# Fitting a nanobody to a bacterial antibiotic biosynthesis monooxygenase

The site on this bacterial antibiotic biosynthesis monooxygenase posed a problem of mixed chemistry. Acidic and basic side chains lay close together, interspersed with nonpolar ones on strands and loops. A binder had to cover the nonpolar surface while finding partners for the charges it enclosed. All structures and outcomes here were computed, with each effect resting on a prediction model's score for the interface and none confirmed by experiment.

Target sequence: MDRKPFTILVGINLKPGYAQEFLALLDDIIEPMRREESFIDVVALQNQDDPDSIVLYETWLDRHEFETVQRKRDYRRAYEERLPQILREPRTITFFDAVRDVRASQPA

Starting nanobody: QVQLVESGGALVQPGGSLRLSCAASGFTSRILLMRWYRQAPGKEREWVAGMNGRFGTKSYEDSVKGRFTISRDDARNTVYLQMNSLKPEDTAVYYCNVISDGEYWGQGTQVTVSS

This is the structural model for those sequences.
Amino acid sequence: MDRKPFTILVGINLKPGYAQEFLALLDDIIEPMRREESFIDVVALQNQDDPDSIVLYETWLDRHEFETVQRKRDYRRAYEERLPQILREPRTITFFDAVRDVRASQPA
Amino acid sequence: QVQLVESGGALVQPGGSLRLSCAASGFTSRILLMRWYRQAPGKEREWVAGMNGRFGTKSYEDSVKGRFTISRDDARNTVYLQMNSLKPEDTAVYYCNVISDGEYWGQGTQVTVSS
């Protein structure tokens, strides 16, 4: 079955001082998450001017499976329960197609 | 007209080595993930090795760790699977799998490890 990869940007805006706790929670779910057949990668981007503002740049293989299975994984329970308590506003999730993905072409 | 063409499958004795190649052509978007799968007779296709196209991170199924190495030649648009210390249980059809703007599969190449 042909699946189409997609990207999400997850906006995480934490209460002051909670970045390290958030990253620890994230690390706990990344270990099992990275073993999922439909997982491609994640980059956690910390805002240089606000360390409590983080964007997760995630790429997955199948949006339907992500929405119906991946978001509901048991190993996400502690993360999903704690996150609302440390966020200063609800997280955002926006779905994208990659329409340009360019590499540097100049080797030394 | 994306194409993935595997080659390098052969009959080898236990303890032998093979290098599989997967020549990729026709991709207009960046390759995000490159993987090798295998399917033995009467069994489900199983993941063997993967390499993230953005970051180059490699991963392996436990039974092949230390024996198999995935790699890539960007200039030739080719993905490799170096297989060392081959065992009879490695006998299978090996498939190249590439994720880019979609999911693509090659036709497979037969590896047989037999005395």
């Amino acid at each position: 079955m042909d699946r189409k990869p997609f990207t999400i940007l997850v906006g995480i805006n934490l209460k002051p001082g909670y970045a390290q706790e958030f990253l620890a929670l994230l690390d706990d779910i990344i270990e099992p998450m990275r073993r999922e057949e439909s997982f491609i990668d994640v980059v956690a981007l910390q805002n240089q001017d606000d360390p409590d503002s983080i964007v997760l740049y995630e790429t997955w293989l199948d949006r339907h499976e992500f929405e119906t299975v991946q978001r509901k994984r048991d190993y996400r329970r502690a993360y999903e329960e704690r996150l609302p308590q440390i966020l200063r506003e609800p997280r955002t999730i926006t779905f994208f197609d990659a329409v340009r993905d360019v590499r540097a072409s100049q080797p030394a | 007209q994306v194409q993935l063409v595997e080659s390098g499958g052969a009959l080898v004795q236990p303890g032998g080595s093979l290098r599989l190649s997967c020549a990729a052509s026709g991709f207009t978007s960046r390759i995000l993930l490159m993987r090798w799968y295998r399917q033995a007779p009467g069994k489900e296709r199983e993941w063997v090795a993967g390499m993230n196209g953005r970051f180059g991170t490699k991963s392996y199924e436990d039974s092949v760790k230390g024996r198999f190495t995935i790699s890539r030649d960007d200039a030739r648009n080719t993905v490799y699977l170096q297989m060392n210390s081959l065992k009879p249980e490695d006998t299978a059809v090996y498939y190249c799998n590439v994720i880019s703007d979609g999911e693509y599969w090659g036709q497979g190449t037969q590896v047989t490890v037999s005395s």

Residues are numbered sequentially along each chain, without an antibody numbering scheme. Every substitution was made in the nanobody, and each variant was compared with the template, the best design up to that point.

## 1. D101N

The nanobody's D101, in CDR3, only grazed target K4 and P5. Replacing it with asparagine left predicted binding essentially unchanged, and the template was kept. The amide made the same marginal contacts, suggesting that the negative charge contributed little despite the nearby lysine.

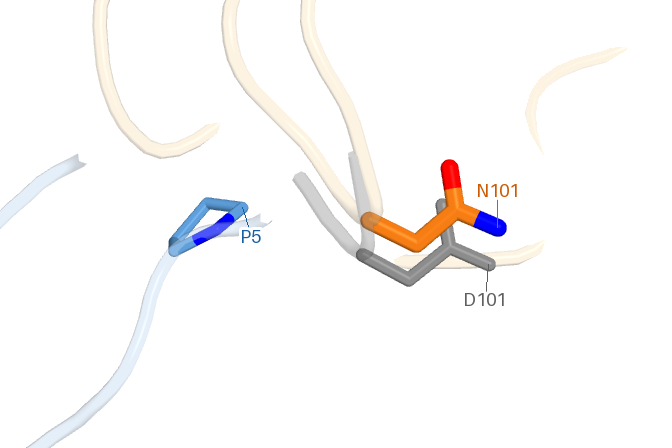
D101N beside target P5, with the old side chain in gray, the new one in orange and target residues in blue. Dashes in these pictures mark polar contacts in a single prediction; the text follows the consensus of the predictions, so the two can differ.

## 2. R54Q

In CDR2, R54 formed salt bridges with target D41 and D101 and a hydrogen bond with target T59. The glutamine variant was far inferior by the score, and the model could not place it reliably. Glutamine can donate hydrogen bonds, but it probably lacked the charge and reach to serve these partners.

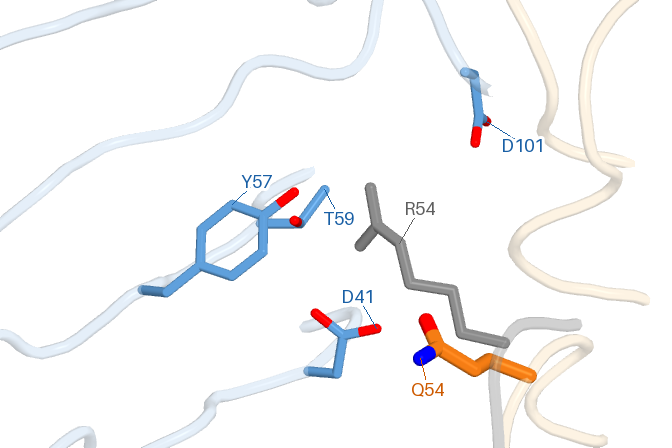
R54Q with target D41, Y57, T59 and D101.

## 3. I99L

I99 of CDR3 rested against target P5 and L61. Its isomer leucine was predicted to diminish binding sharply, leaving no dependable model of the complex. Since the two residues are alike in size and hydrophobicity, shape was the likely cause: isoleucine branches at the β-carbon, leucine one atom farther out.

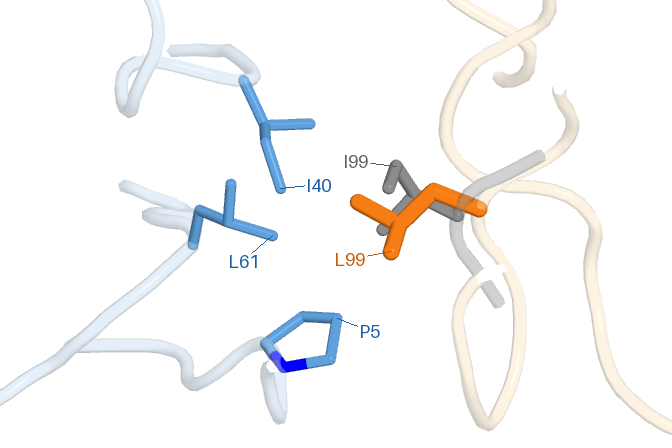
I99L with target P5, I40 and L61.

## 4. R54N

This substitution put asparagine in place of the CDR2 arginine that linked target D41, T59 and D101. Predicted binding was reduced, and the nanobody's position became uncertain. As with glutamine, a neutral amide seemed a poor substitute for a long cation facing carboxylates.

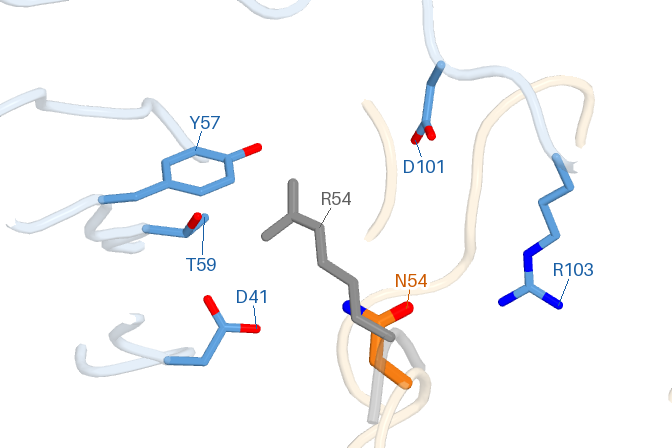
R54N with target D41, Y57, T59, D101 and R103.

## 5. L32D

L32 of CDR1 lay against target P5 and I40. With aspartate there, predicted binding was greatly reduced and no reliable complex emerged. A carboxylate pressed against nonpolar residues gives up its water without gaining a partner, which plausibly added to the cost of losing the leucine's packing.

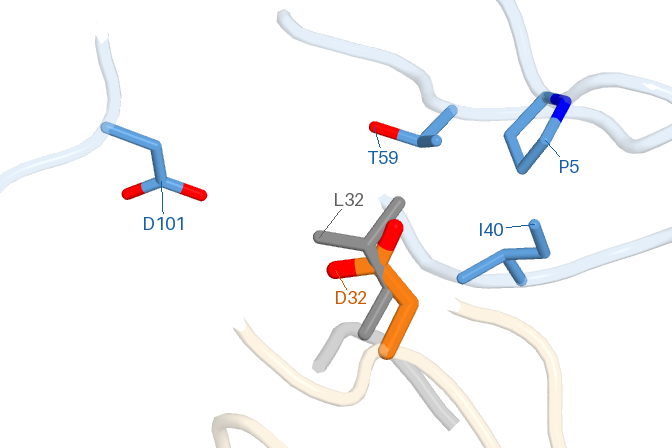
L32D with target P5, I40, T59 and D101.

## 6. N52Y, S100Q and D101S

N52 of CDR2 hydrogen-bonded to target D41 and the backbone of target I40, while S100 and D101 of CDR3 skimmed the edge of the site near target P5. Changing them to tyrosine, glutamine and serine, respectively, gave a variant far inferior by the score, with no trustworthy docking geometry. Tyrosine may have disrupted the asparagine's hydrogen bonds, but three simultaneous substitutions left the cause unassigned.

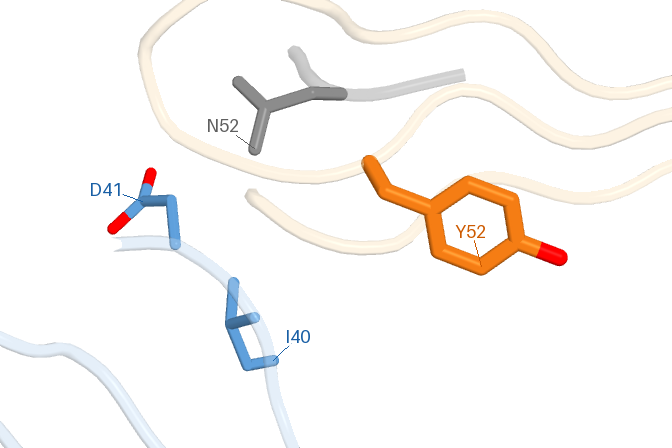
N52Y with target I40 and D41.

## 7. N52K

Here lysine alone replaced N52, the CDR2 hydrogen-bonding partner of target I40 and D41. The substitution was predicted to diminish binding, and the complex could not be modelled with confidence. A cation near D41 might look attractive, but lysine is longer than asparagine and its side chain cannot accept a hydrogen bond, so it probably failed to reproduce the local geometry.

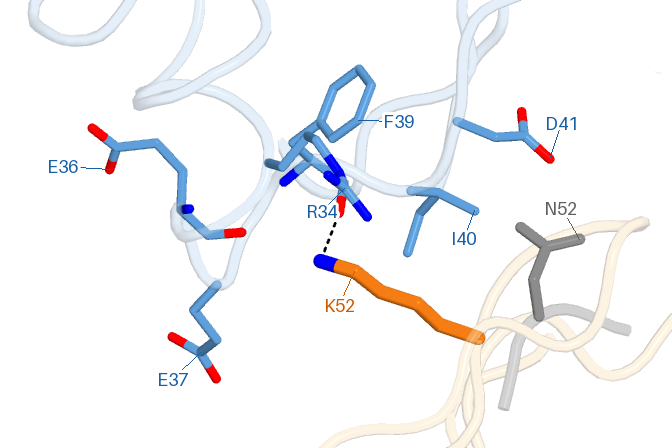
N52K with target R34, E36, E37, F39, I40 and D41.

## 8. S100N

S100 of CDR3, which made only glancing contact with target P5, became asparagine. The score hardly moved, so the template stayed. The new residue was just as peripheral. Elsewhere, the backbone of nanobody R54 gained a hydrogen bond to target R103, and framework R72 no longer lay close to that like charge, but these shifts brought no evident benefit.

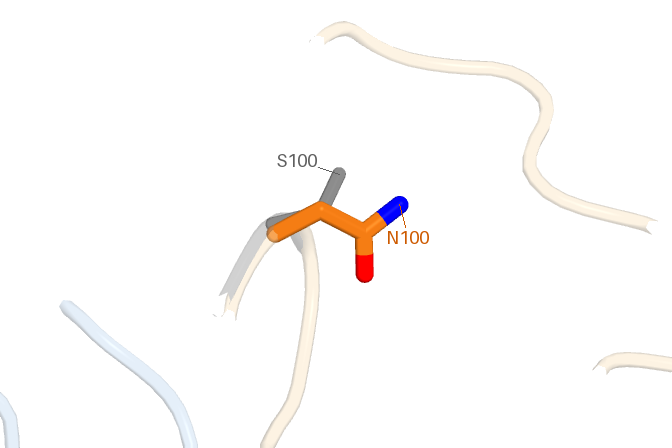
S100N, with no target residue close enough to be drawn.

## 9. D101S

Serine was now tried by itself at the nanobody's D101, on the fringe of target K4 and P5. The variant was inferior by the score and had no well-defined placement. The sparse contacts did not explain this. Because asparagine had been tolerated, loop shape seemed a likelier cause than charge. This substitution may also have contributed to the loss in variant 6.

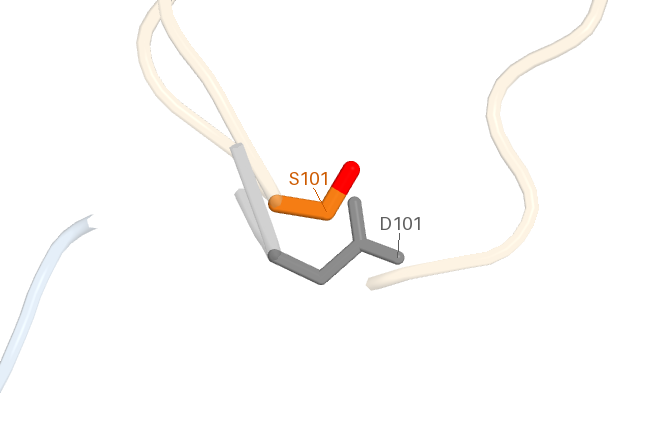
D101S, with no target residue within drawing range.

## 10. N52T

Threonine replaced N52 of CDR2, which bonded to target D41 and the I40 backbone. Predicted binding was severely reduced, and the model found no convincing arrangement. With both a longer and a shorter polar residue faring poorly, the position appeared to need the particular reach and bonding pattern of asparagine.

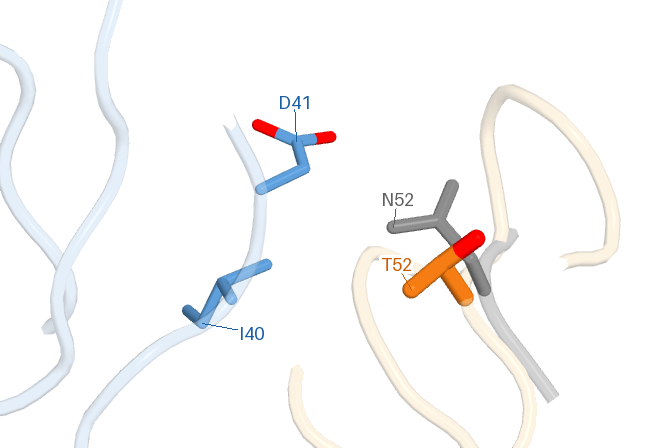
N52T with target I40 and D41.

## 11. R30G, I31V and I99V

In CDR1, R30 lay against target D101 and R103, forming a salt bridge with the first but sharing the charge of the second, and I31 had no consistent target contact. In CDR3, I99 covered target P5 and L61. R30 became glycine and both isoleucines became valine. This variant was far superior by the score and became the template.

G30 only brushed the arginine's former partners, while the backbones of nanobody V31 and G53 now hydrogen-bonded to target R103. Framework Y37 gained a hydrogen bond to target E37. Nanobody R72 no longer lay near target R103, although R54 now did, and R54 retained a salt bridge only with D41. The nanobody's V99 still packed against P5 and L61.

Removing a bulky cation may have let target R103 settle against the nanobody backbone, and valine preserved the β-branching that leucine had lacked at position 99. None of the three substitutions was tested alone, however, so the gain belonged to the set.

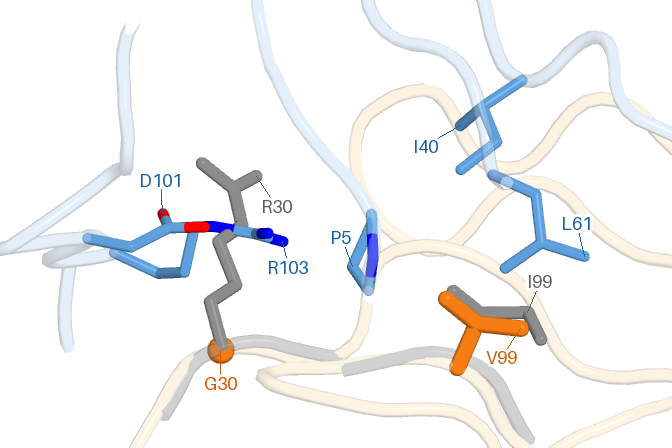
I99V and R30G with target P5, I40, L61, D101 and R103.

## 12. G30D, R54K and F55L

In the new template, G30 sat lightly beside target D101 and R103. R54 engaged target D41 and T59 and lay against R103, and its CDR2 neighbour F55 covered target D41 and V43. Aspartate, lysine and leucine at these respective positions were together predicted to diminish binding greatly, and no credible complex resulted. Repulsion from target D101, loss of the guanidinium group and loss of the aromatic ring were all possible causes that this variant could not separate.

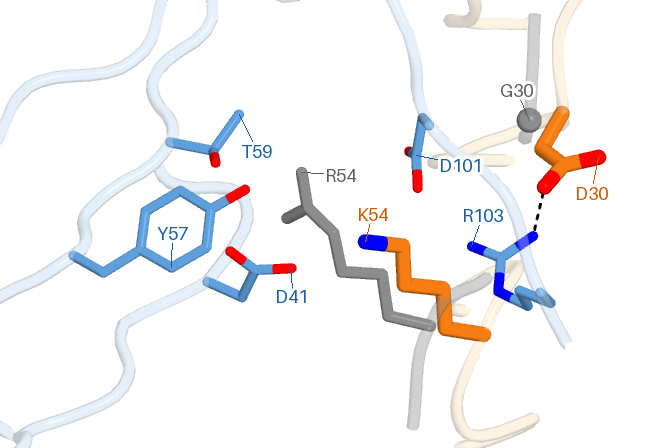
R54K and G30D with target D41, Y57, T59, D101 and R103.

## 13. D101N

Asparagine was tried again at the nanobody's D101, which still had only slight contact with target K4 and P5. Predicted binding was again about the same, and the substitution was not carried forward. The contacts remained marginal, so the charge appeared dispensable in both templates.

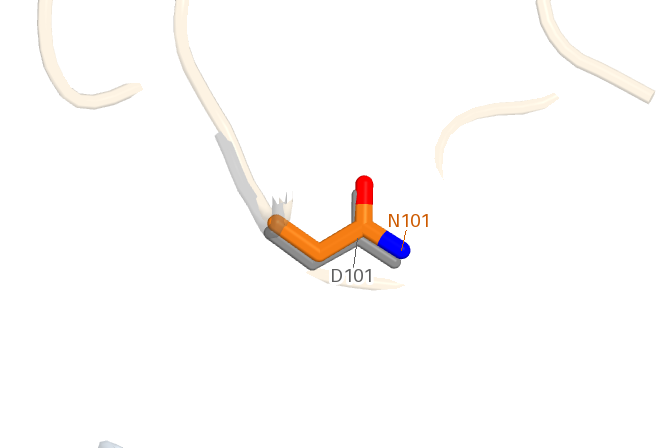
D101N, with no target residue near enough to appear.

## 14. S29M

S29 of CDR1 had no persistent contact with the target. Methionine at this position was predicted to boost binding and was adopted into the template. Its side chain lay along target A98, V99, R100 and D101. Long, flexible and nonpolar, it probably reached surface that serine could not, enlarging the interface without adding a charge to this mixed loop.

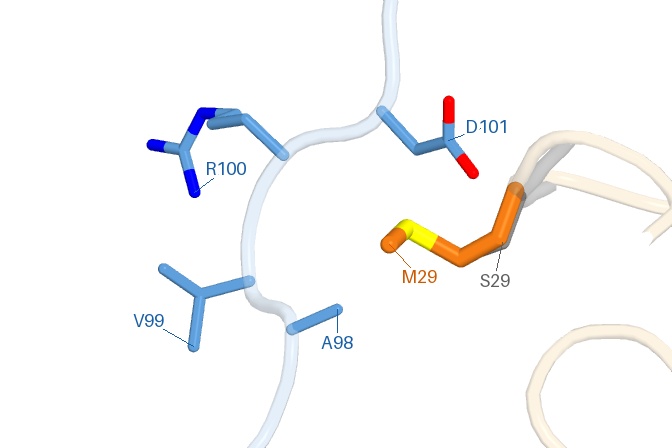
S29M with target A98, V99, R100 and D101.

## 15. F55A

F55 of CDR2, whose ring lay over target D41 and V43, was trimmed to alanine. The variant was far inferior by the score. A55 made no lasting contact with the target. Nanobody G30 gained a backbone-to-backbone hydrogen bond with target D101, and R54 regained its salt bridge to that residue, but these evidently could not replace the ring's packing.

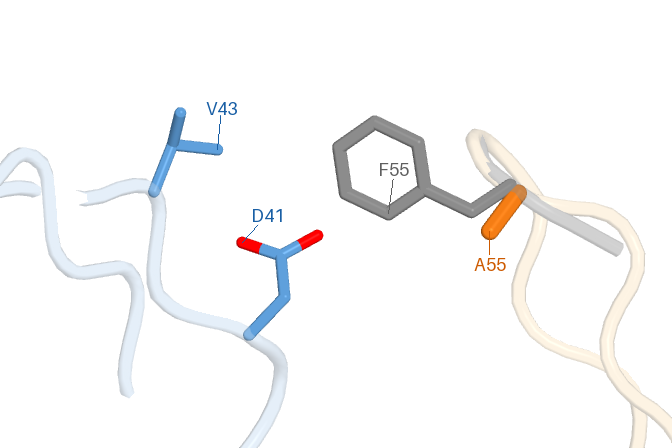
F55A with target D41 and V43.

## 16. L32F

Phenylalanine replaced L32, the CDR1 residue seated against target P5 and I40. Predicted binding was much reduced. The ring kept both contacts and also reached target T59, while nanobody G30 and R54 bonded to target D101 as in the preceding variant. More contacts thus did not mean a better fit. They offered no direct explanation for the loss, though the rigid ring may have been too bulky for a space that suited leucine.

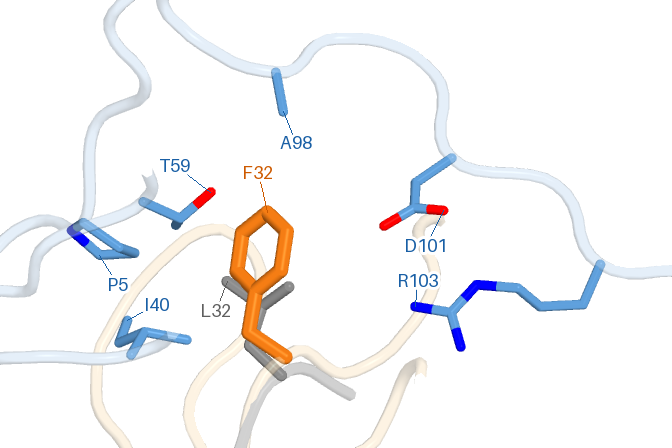
L32F with target P5, I40, T59, A98, D101 and R103.

## 17. G102Y

G102 of CDR3 made only faint contact with target R3 and P5. With tyrosine in its place, predicted binding was improved, and the variant became the template. The new side chain packed against target K4. An aromatic ring can lie along a lysine's methylene chain while leaving the charged tip in water, which may explain the benefit.

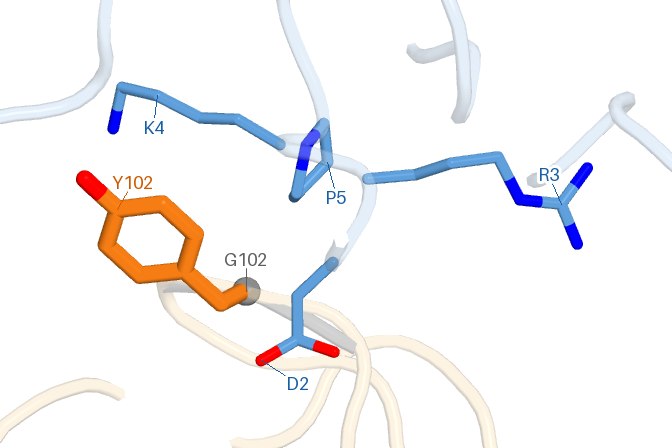
G102Y with target D2, R3, K4 and P5.

## 18. G30T, R54G and Y102K

Threonine replaced G30, at the margin of target D101 and R103. Glycine replaced R54, the partner of target D41 and T59, and lysine replaced Y102, which rested on target K4. The combination was far inferior by the score and could not be docked with any certainty. It removed an arginine already shown to be sensitive and put a cation beside target R3 and K4, but the share of each substitution remained unknown.

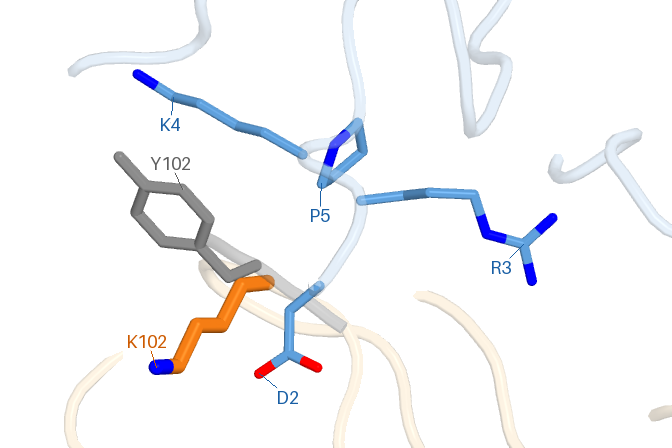
Y102K with target D2, R3, K4 and P5.

## 19. V31S

V31 of CDR1, which hydrogen-bonded through its backbone to target R103, was changed to serine. This was predicted to diminish binding, so valine was kept. The backbone bond survived and nanobody R54 recovered its salt bridge to target D101, but M29 lost its packing against target A98, V99 and R100. The valine side chain may therefore have acted indirectly, holding CDR1 in a shape that presented the methionine.

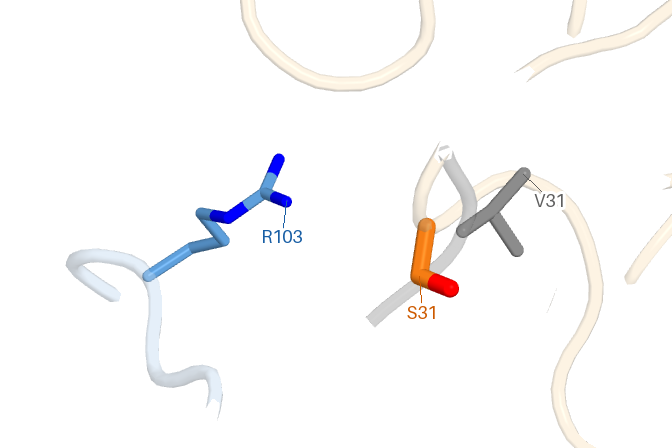
V31S with target R103.

## The resulting design

The best design was variant 17, which carried S29M, R30G, I31V, I99V and G102Y. It was far superior to the starting nanobody by the score, and its interface was modelled with confidence.

Final nanobody: QVQLVESGGALVQPGGSLRLSCAASGFTMGVLLMRWYRQAPGKEREWVAGMNGRFGTKSYEDSVKGRFTISRDDARNTVYLQMNSLKPEDTAVYYCNVVSDYEYWGQGTQVTVSS

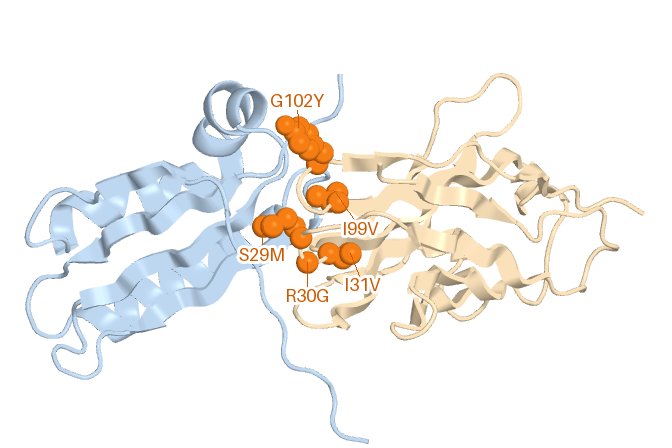
The final complex, with the target in pale blue, the nanobody in pale orange and side chains that differ from the start as orange spheres.

## What the predictions favored at this site

The predictions favored closely fitted side chains at the centre of the interface. Target P5, I40 and L61 were best covered by leucine at nanobody position 32 and a β-branched residue at 99. Around target D41, CDR2 needed asparagine at 52 for hydrogen bonding, arginine at 54 for a salt bridge and a bond to T59, and phenylalanine at 55 to cover D41 and V43. Nanobody R35 and E103 formed salt bridges with target E37 and R3, respectively, but were never varied.

At the edges, the predictions favored added packing, from methionine at 29 along target A98 to R100 and from tyrosine at 102 against target K4. Glycine at 30 and valine at 31 accompanied backbone hydrogen bonds to target R103, although glycine's own contribution was never isolated. Nanobody positions 100 and 101 tolerated asparagine without gain.

The changes to avoid were aspartate or an aromatic ring at 32, leucine at 99, serine at 31 or 101, and replacements for the three CDR2 contact residues. On this surface, neither chemical similarity nor an extra contact was enough to preserve predicted binding when a side chain's shape appeared not to fit.